# Tuning a nanobody against a DUF1844 domain-containing protein

The surface this nanobody covers is mostly helical, with a methionine-rich hydrophobic patch, an acidic stretch and a neighboring loop. It belongs to a DUF1844 domain-containing protein from unclassified Deltaproteobacteria.

Target: MGKGPPSLGAPRFLDLVHSLQMGAMVGLGMIQGPGGKRPPVDLPGAKDAIDLLGVLQEKTKGNLTKEEEDVLREGLYHLRMGYMALMNAPPAGHEKGGNQR

Starting nanobody: DVQLVESGGGLVQPGGSLRLSCAASGDISSIWIMGWYRQAPGKQRELVATILSAGSTYYADSVKGRFTISRDNAKNTVYLQMNSLRPEDTAVYYCNALSVTSSSPGRQYWGQGTLVTVSS

Predicted structure:
Amino acid sequence: MGKGPPSLGAPRFLDLVHSLQMGAMVGLGMIQGPGGKRPPVDLPGAKDAIDLLGVLQEKTKGNLTKEEEDVLREGLYHLRMGYMALMNAPPAGHEKGGNQR
Amino acid sequence: DVQLVESGGGLVQPGGSLRLSCAASGDISSIWIMGWYRQAPGKQRELVATILSAGSTYYADSVKGRFTISRDNAKNTVYLQMNSLRPEDTAVYYCNALSVTSSSPGRQYWGQGTLVTVSS
Repeated sequence: MGKGPPSLGAPRFLDLVHSLQMGAMVGLGMIQGPGGKRPPVDLPGAKDAIDLLGVLQEKTKGNLTKEEEDVLREGLYHLRMGYMALMNAPPAGHEKGGNQR
Repeated sequence: DVQLVESGGGLVQPGGSLRLSCAASGDISSIWIMGWYRQAPGKQRELVATILSAGSTYYADSVKGRFTISRDNAKNTVYLQMNSLRPEDTAVYYCNALSVTSSSPGRQYWGQGTLVTVSS
């Protein structure tokens, strides 16, 4: 018997997911923060956001639309992969990008 | 590496429409997010719209209801349909892709930019 909160329209759940994913992405240095600047990497903060997304995935299992489920799954996949890449990033040569950041 | 090529910018009257295109090539299998940013002279670059590889879309409040982002996976091309254009939409529009791999924590790629001018 879930304490089922009031129905959160579809945008509100994905808004929560988006917020956590954005926080993780900024923390991993994947995207620019507010003001167009890239803040310093914050691995603990990013890990916290990623872990919370994992908790959301587990607690909502069976209760998501296909779109919501796919967004969470894909987001967790990419964020975890990015986190692991930072943990394994002592060699300099793997940072060749096509464009300047 | 990923290359992005924008097209579709131009001069349009207020209330008009334009469709921007962004064709992606190169190592595109690792792209998670594509989107559009814009930058007016003297202003910071701001997010306009994004589309995830899972298909979900997001819009800045200033363009919601007027702009639509979409993707043609067969052509690896993302579109920005811009309707009801206003002078404040005047900017250089940049396509962006976020790529994530096991050896790279995340890398943004940018196109060259395409100028949209909405003249009153």

Structures and binding effects alike are computed from how a model judges the interface, not measured. Numbering is sequential along each chain, and substitutions are always in the nanobody. The starting design is the current lead until something beats it.

## Candidate 1

Tryptophan goes in place of Tyr58, methionine in place of Leu98 and alanine in place of Ser103. The first two originals rest on target His18 and Met30, respectively, while the serine grazes Ala85. For predicted binding, this is a big step backward. No reliable pose emerges, so the cause is unclear.

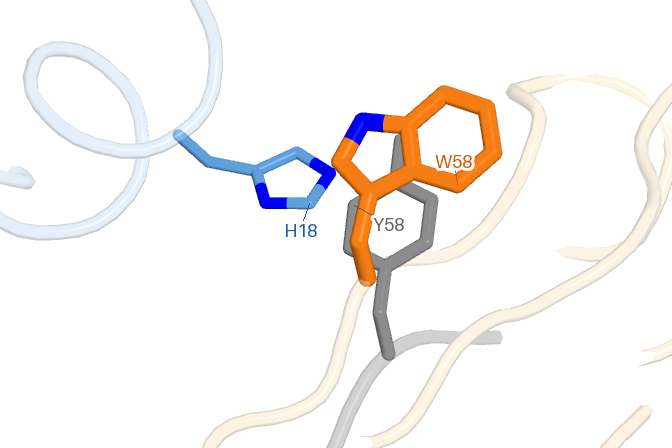
Tryptophan in place of Tyr58 beside His18, with the old side chain gray, the new one orange and the target blue. Here and below, any dashes link polar atoms that lie close in one sampled model; the text goes by what most predictions agree on, which may be fewer bonds.

## Candidate 2

This has leucine in place of Ser56, which hydrogen-bonds to target Glu67, and arginine in place of Ser102, which touches target Met81. Modelled binding moves upward, and both substitutions enter the current lead.

Leu56 gives up the hydrogen bond and packs against target Val71, as binder Leu52 eases off it. Arg102 keeps the Met81 contact. Extra hydrophobic burial may explain the gain, though neither substitution is tested alone.

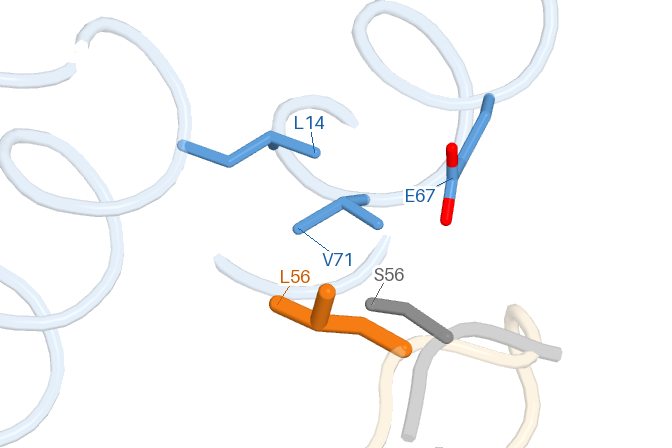
Leucine in place of Ser56, with target Leu14, Glu67 and Val71.

## Candidate 3

CDR3 takes serine in place of Thr101, alanine in place of Gly106 and glutamine in place of Arg107. The threonine brushes target Met81 and Ala85, the glycine backbone hydrogen-bonds to target Arg38, and the arginine has no steady partner. The interface is predicted to bind worse.

Ala106 meets target Met30 instead of Arg38, while Ser101 and Gln107 hardly engage. Binder Pro105 leaves Gly82 and Ala85, but the contacts single out no cause.

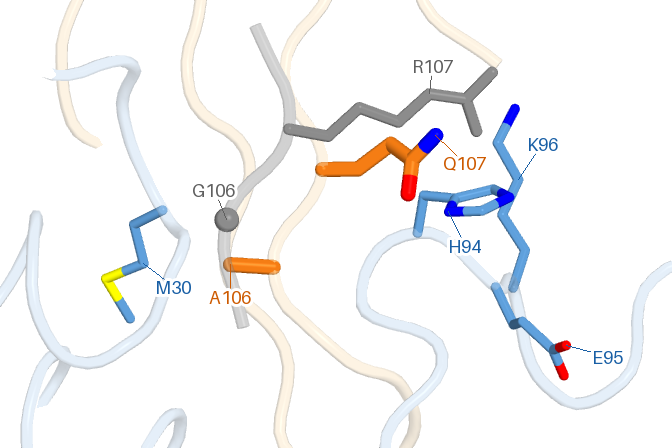
Alanine in place of Gly106 and glutamine in place of Arg107, with target Met30 and Lys96.

## Candidate 4

Here we have phenylalanine in place of Trp32, valine in place of Ile33 and glutamate in place of Arg102, which lies on target Met81. Trp32 spans target Met25, Gly75, His78 and Leu79 and hydrogen-bonds to Glu74, while Ile33 shares Met25.

Estimated affinity is far below the current lead's, with no trustworthy pose. Shrinking both CDR1 side chains may leave the patch underfilled, though the charge reversal could also matter.

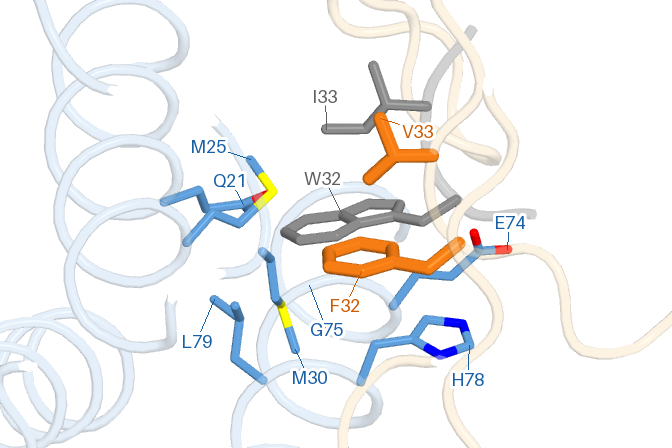
Phenylalanine in place of Trp32 and valine in place of Ile33, near target Met25, Glu74 and His78.

## Candidate 5

Three aromatics arrive: tyrosine in place of Leu52, phenylalanine in place of Arg102 and tryptophan in place of Gly106. Leu52 skims target Gln21, Val71 and Glu74, while the other two contact Met81 and Arg38. The computed result is a loss in binding.

Tyr52 hydrogen-bonds to target His18, Phe102 stays on Met81, and Trp106 covers Gly29 and Met30. However, the pose shifts and binder Val100 loses both methionines, suggesting that the added bulk displaces useful packing.

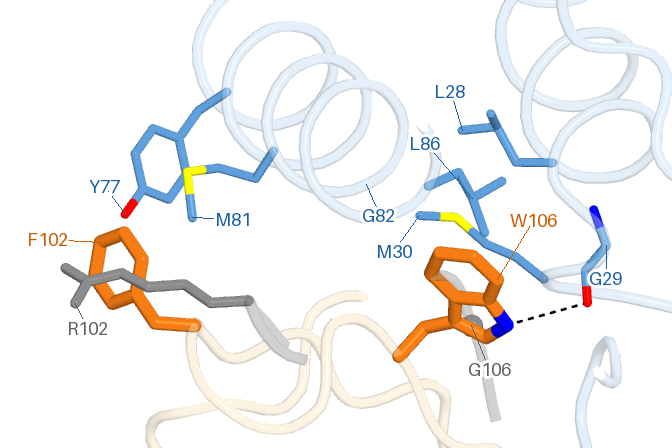
Tryptophan in place of Gly106 and phenylalanine in place of Arg102, with target Gly29, Met30 and Met81.

## Candidate 6

CDR2 gets glycine in place of Ala54 and glutamate in place of Leu56. Both originals touch target Val71, and Ala54 also meets Asp70 and bonds to Glu74 through its backbone. The binder is modelled as much less sticky and cannot be confidently placed. Lost packing and added negative charge beside an acidic helix are plausible reasons.

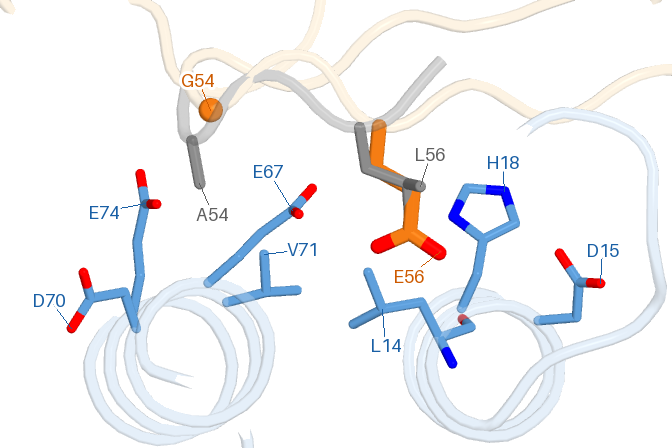
Glutamate in place of Leu56 and glycine in place of Ala54, near target Glu67, Asp70, Val71 and Glu74.

## Candidate 7

Next is asparagine in place of the lightly engaged Leu52, with valine in place of Pro105, which sits on target Gly82, Ala85 and Leu86. Predicted binding takes a large step back, and the pose is uncertain. Proline restricts the backbone, so removing it may loosen CDR3.

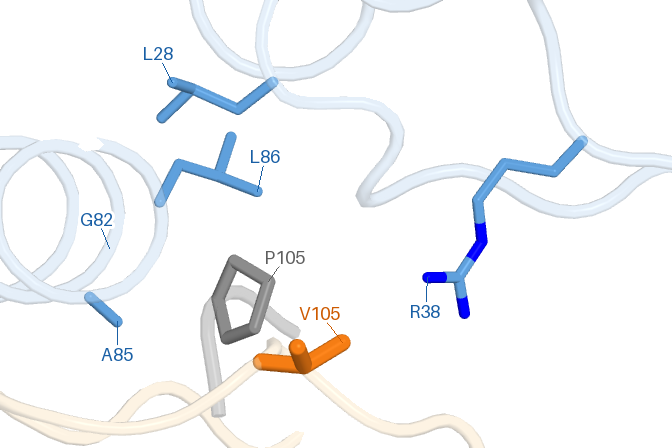
Valine in place of Pro105, overlaid on the current lead's pose by target Gly82, Ala85 and Leu86.

## Candidate 8

This combines phenylalanine in place of Tyr58, leucine in place of Arg102 and glycine in place of Ser104. Arg102 rests on target Met81, and the other two only graze His18 and Ala85. Modelled binding drops steeply and no dependable pose remains. These modest contacts do not explain why.

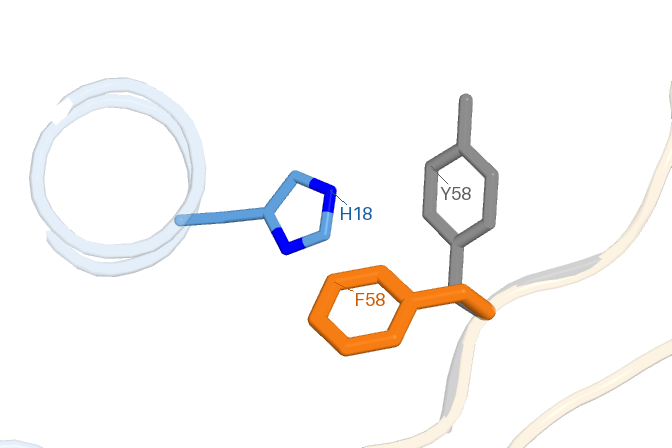
Phenylalanine in place of Tyr58, overlaid on the current lead's pose by target His18.

## Candidate 9

Arginine goes in place of Ser53, a hydrogen-bond partner of target Glu74, and leucine in place of Pro105, by target Leu86. The interface is computed to bind far worse, without a credible pose. Arginine suits an acidic neighbor in charge but may be too long here, and losing proline could contribute.

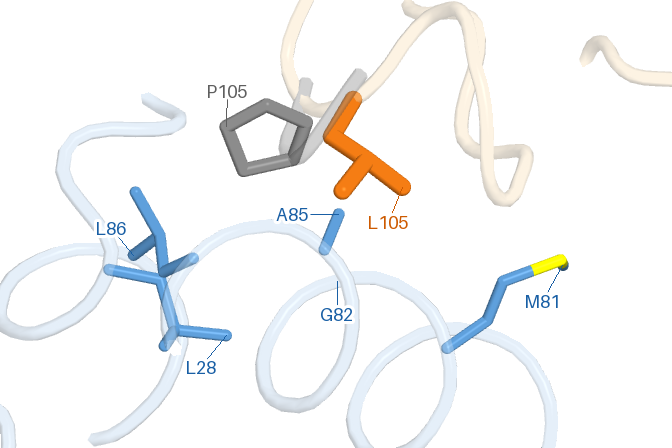
Leucine in place of Pro105, overlaid on the current lead's pose by target Gly82, Ala85 and Leu86.

## Candidate 10

Now proline stands in place of Thr101, which skims target Met81, and threonine in place of Pro105, on target Gly82, Ala85 and Leu86. Estimated affinity is much lower, and the placement is unresolved. Relocating a proline probably changes the shapes CDR3 can adopt.

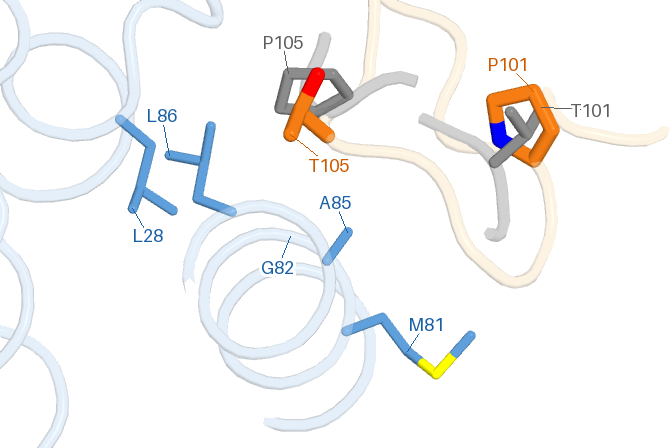
Threonine in place of Pro105 and proline in place of Thr101, with target Met81, Ala85 and Leu86.

## Candidate 11

The substitutions are aspartate in place of Ala54, next to target Asp70 and Glu74, and arginine in place of Gly106, which bonds to target Arg38. The prediction is a heavy loss in binding.

In a shifted pose, Asp54 lies against target Val71 and Glu74 without the backbone hydrogen bond, and Arg106 touches Gly29 close to Arg38. Like-charge repulsion at both sites is a likely explanation.

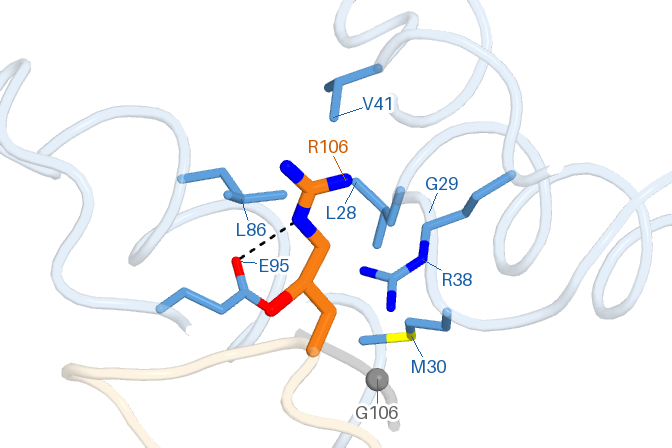
Arginine in place of Gly106, with target Gly29 and Arg38.

## Candidate 12

This pairs tyrosine in place of Trp32, on the target's Met25 patch, with serine in place of Gly106, the partner of target Arg38. The binder is predicted to be far less sticky and has no settled pose. Tyrosine's single ring may not cover what the indole does.

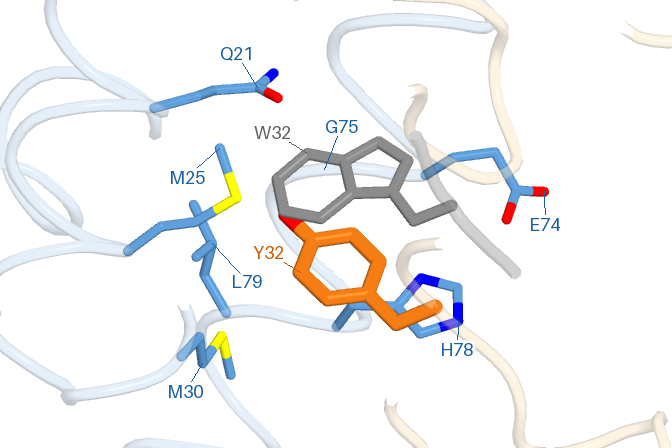
Tyrosine in place of Trp32, with target Met25, Glu74, His78 and Leu79.

## Candidate 13

CDR3 receives isoleucine in place of Val100, tyrosine in place of Ser104 and isoleucine in place of Gln108. Val100 nestles among target Met30, His78 and Met81, Ser104 brushes Ala85, and Gln108 touches target Gln32. Computed binding suffers a major setback, with no reliable pose. Crowding at 100 or 104 is one possibility.

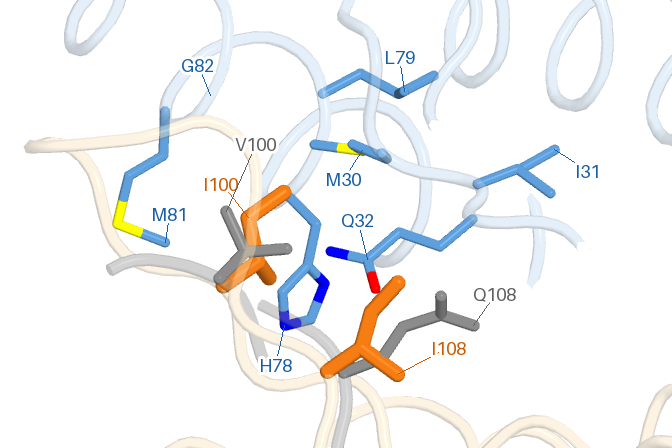
Isoleucine in place of both Val100 and Gln108, overlaid on the current lead's pose by target Met30, Gln32 and His78.

## Candidate 14

Here glycine is in place of Ser30, which grazes target His78, glutamate in place of Val100 and tyrosine in place of Arg102. The latter two originals share target Met81. Modelled binding falls sharply and the pose is doubtful. Burying a carboxylate between methionines would probably be costly.

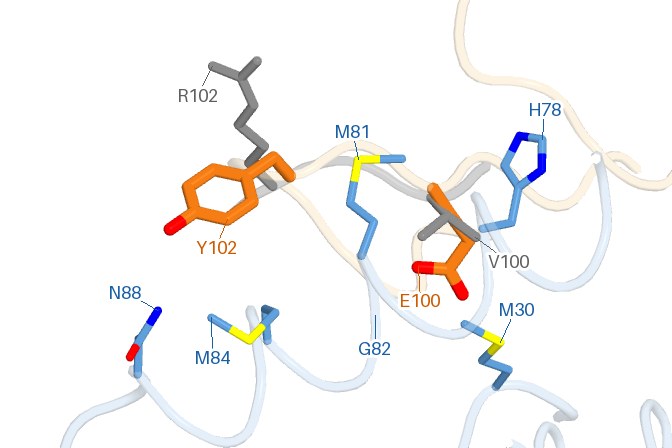
Glutamate in place of Val100 and tyrosine in place of Arg102, overlaid on the current lead's pose by target Met30, His78 and Met81.

## Candidate 15

Methionine goes in place of Trp32, serine in place of Pro105 and histidine in place of Gln108. The originals contact the target around Met25, Ala85 and Gln32, respectively. The interface is expected to bind much worse, and no convincing complex forms. Losing two rigid packing residues may be responsible.

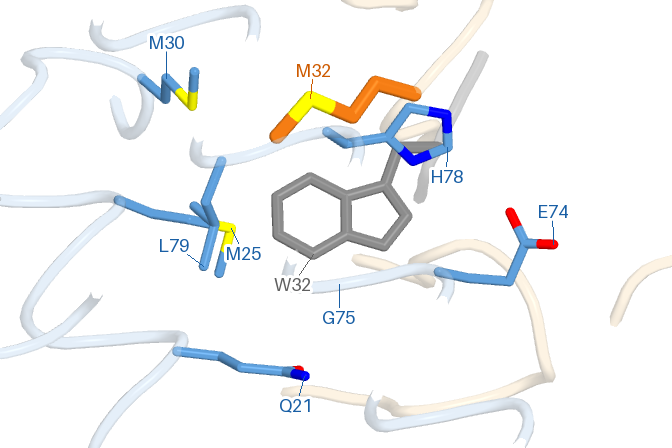
Methionine in place of Trp32, with target Met25, His78 and Leu79.

## Candidate 16

This has threonine in place of Trp32, which reaches from target Met25 to Leu79, and tyrosine in place of Gln108, against target Gln32. Estimated affinity is far lower, with the binder's position uncertain. Threonine is presumably too small for the tryptophan's footprint.

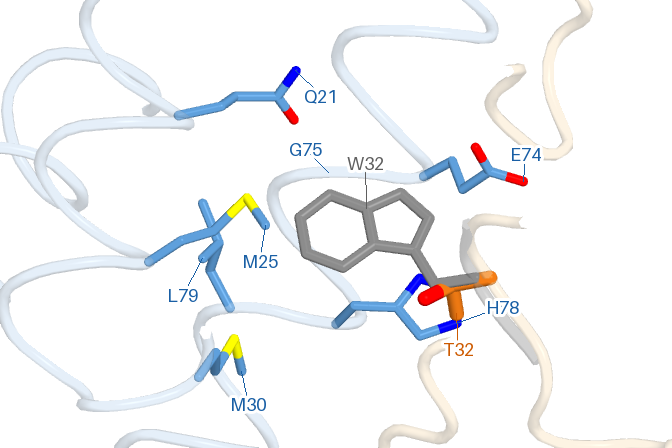
Threonine in place of Trp32, overlaid on the current lead's pose by target Met25, His78 and Leu79.

## Candidate 17

Tyrosine comes in place of Ser53, isoleucine in place of Ser104 and serine in place of Gly106. Ser53 and Gly106 hydrogen-bond to target Glu74 and Arg38, while Ser104 skims Ala85. The computed result is a large binding loss, without a dependable pose. As in candidate 9, a bulky residue at 53 may disrupt the Glu74 bond.

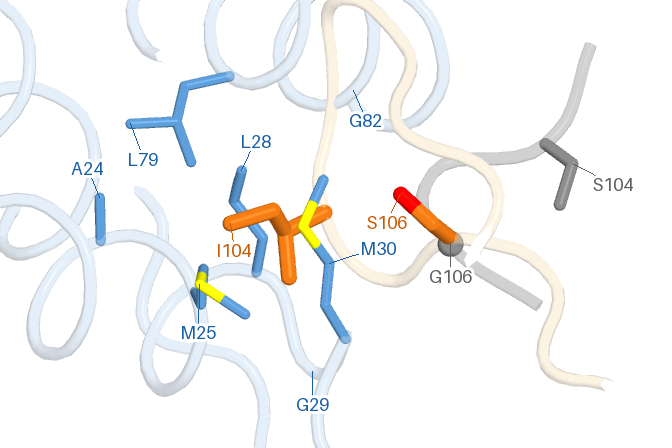
Isoleucine in place of Ser104 and serine in place of Gly106, overlaid on the current lead's pose by target Leu28, Met30 and Gly82.

## Candidate 18

This carries tyrosine in place of Ser30, phenylalanine in place of Trp32 and leucine in place of Arg102. The first two originals flank target His78, the serine only lightly, and Arg102 meets Met81. The binder is modelled as much less sticky, with no trustworthy placement. Every Trp32 replacement so far accompanies a large drop, although none is isolated.

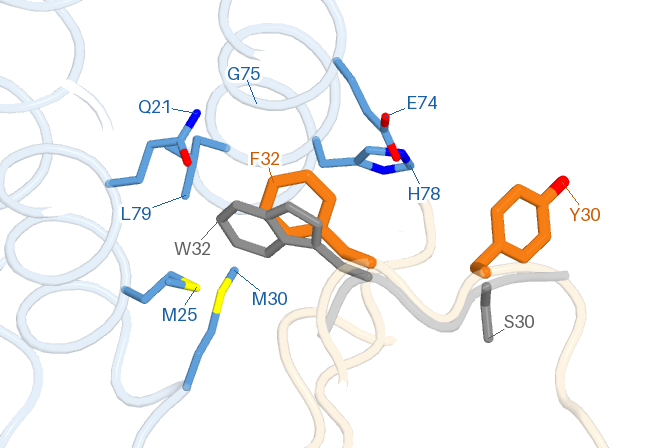
Phenylalanine in place of Trp32 and tyrosine in place of Ser30, with target Met25, Glu74 and His78.

## Candidate 19

Glutamine goes in place of Leu52, serine in place of Thr101 and alanine in place of Gly106. Leu52 and Thr101 lightly touch the target around Gln21 and Met81, and Gly106 bonds to Arg38. Predicted binding is a large improvement over the current lead, so all three carry forward.

Gln52 hydrogen-bonds to target Gln21, Ala106 packs against Met30, and Ser101 still just grazes Met81. The pose shifts, bringing binder Leu56 onto target Leu14 and His18 and binder Gln108 onto Ile31, while Pro105 leaves Gly82 and Ala85.

Candidate 3 shares Ser101 and Ala106 yet fares worse, which points to gaining Gln52, keeping Arg107, or both. Glutamine may offer a reach and shape that asparagine and tyrosine lack.

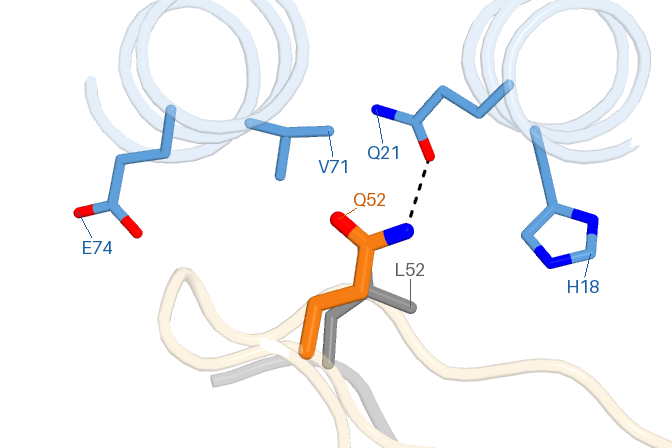
Glutamine in place of Leu52, with target His18, Gln21, Val71 and Glu74.

## What this target wants

Candidate 19 is the best overall, with a confidently modelled interface and predicted binding far above the start. It carries Gln52, Leu56, Ser101, Arg102 and Ala106.

Final nanobody: DVQLVESGGGLVQPGGSLRLSCAASGDISSIWIMGWYRQAPGKQRELVATIQSAGLTYYADSVKGRFTISRDNAKNTVYLQMNSLRPEDTAVYYCNALSVSRSSPARQYWGQGTLVTVSS

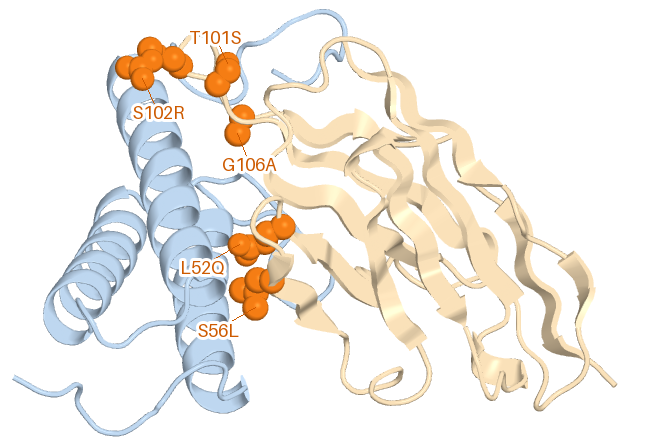
The final complex, with the target pale blue, the binder pale orange and the substituted side chains as orange spheres.

The predictions favor a broad tryptophan at binder position 32, covering target Met25, Gly75, His78 and Leu79, with Ile33 alongside. Around target Met30 they favor modest hydrophobic side chains: Leu98, Val100 and Ala106. Binder Arg102 lies along Met81, and Gln108 hydrogen-bonds to target Arg38.

In CDR2, they favor glutamine at 52 for target Gln21, small residues at 53 and 54 beside Glu74, leucine at 56 for Leu14, His18 and Val71, and tyrosine at 58 on His18.

They disfavor acidic residues facing the acidic helix or the methionines, positive charge near target Arg38, and bulk at 53 or 106. Replacing Trp32 or Pro105 also consistently accompanies large predicted losses, though Pro105's final role is unclear. Because substitutions always come in groups, each of these position-level preferences is an inference.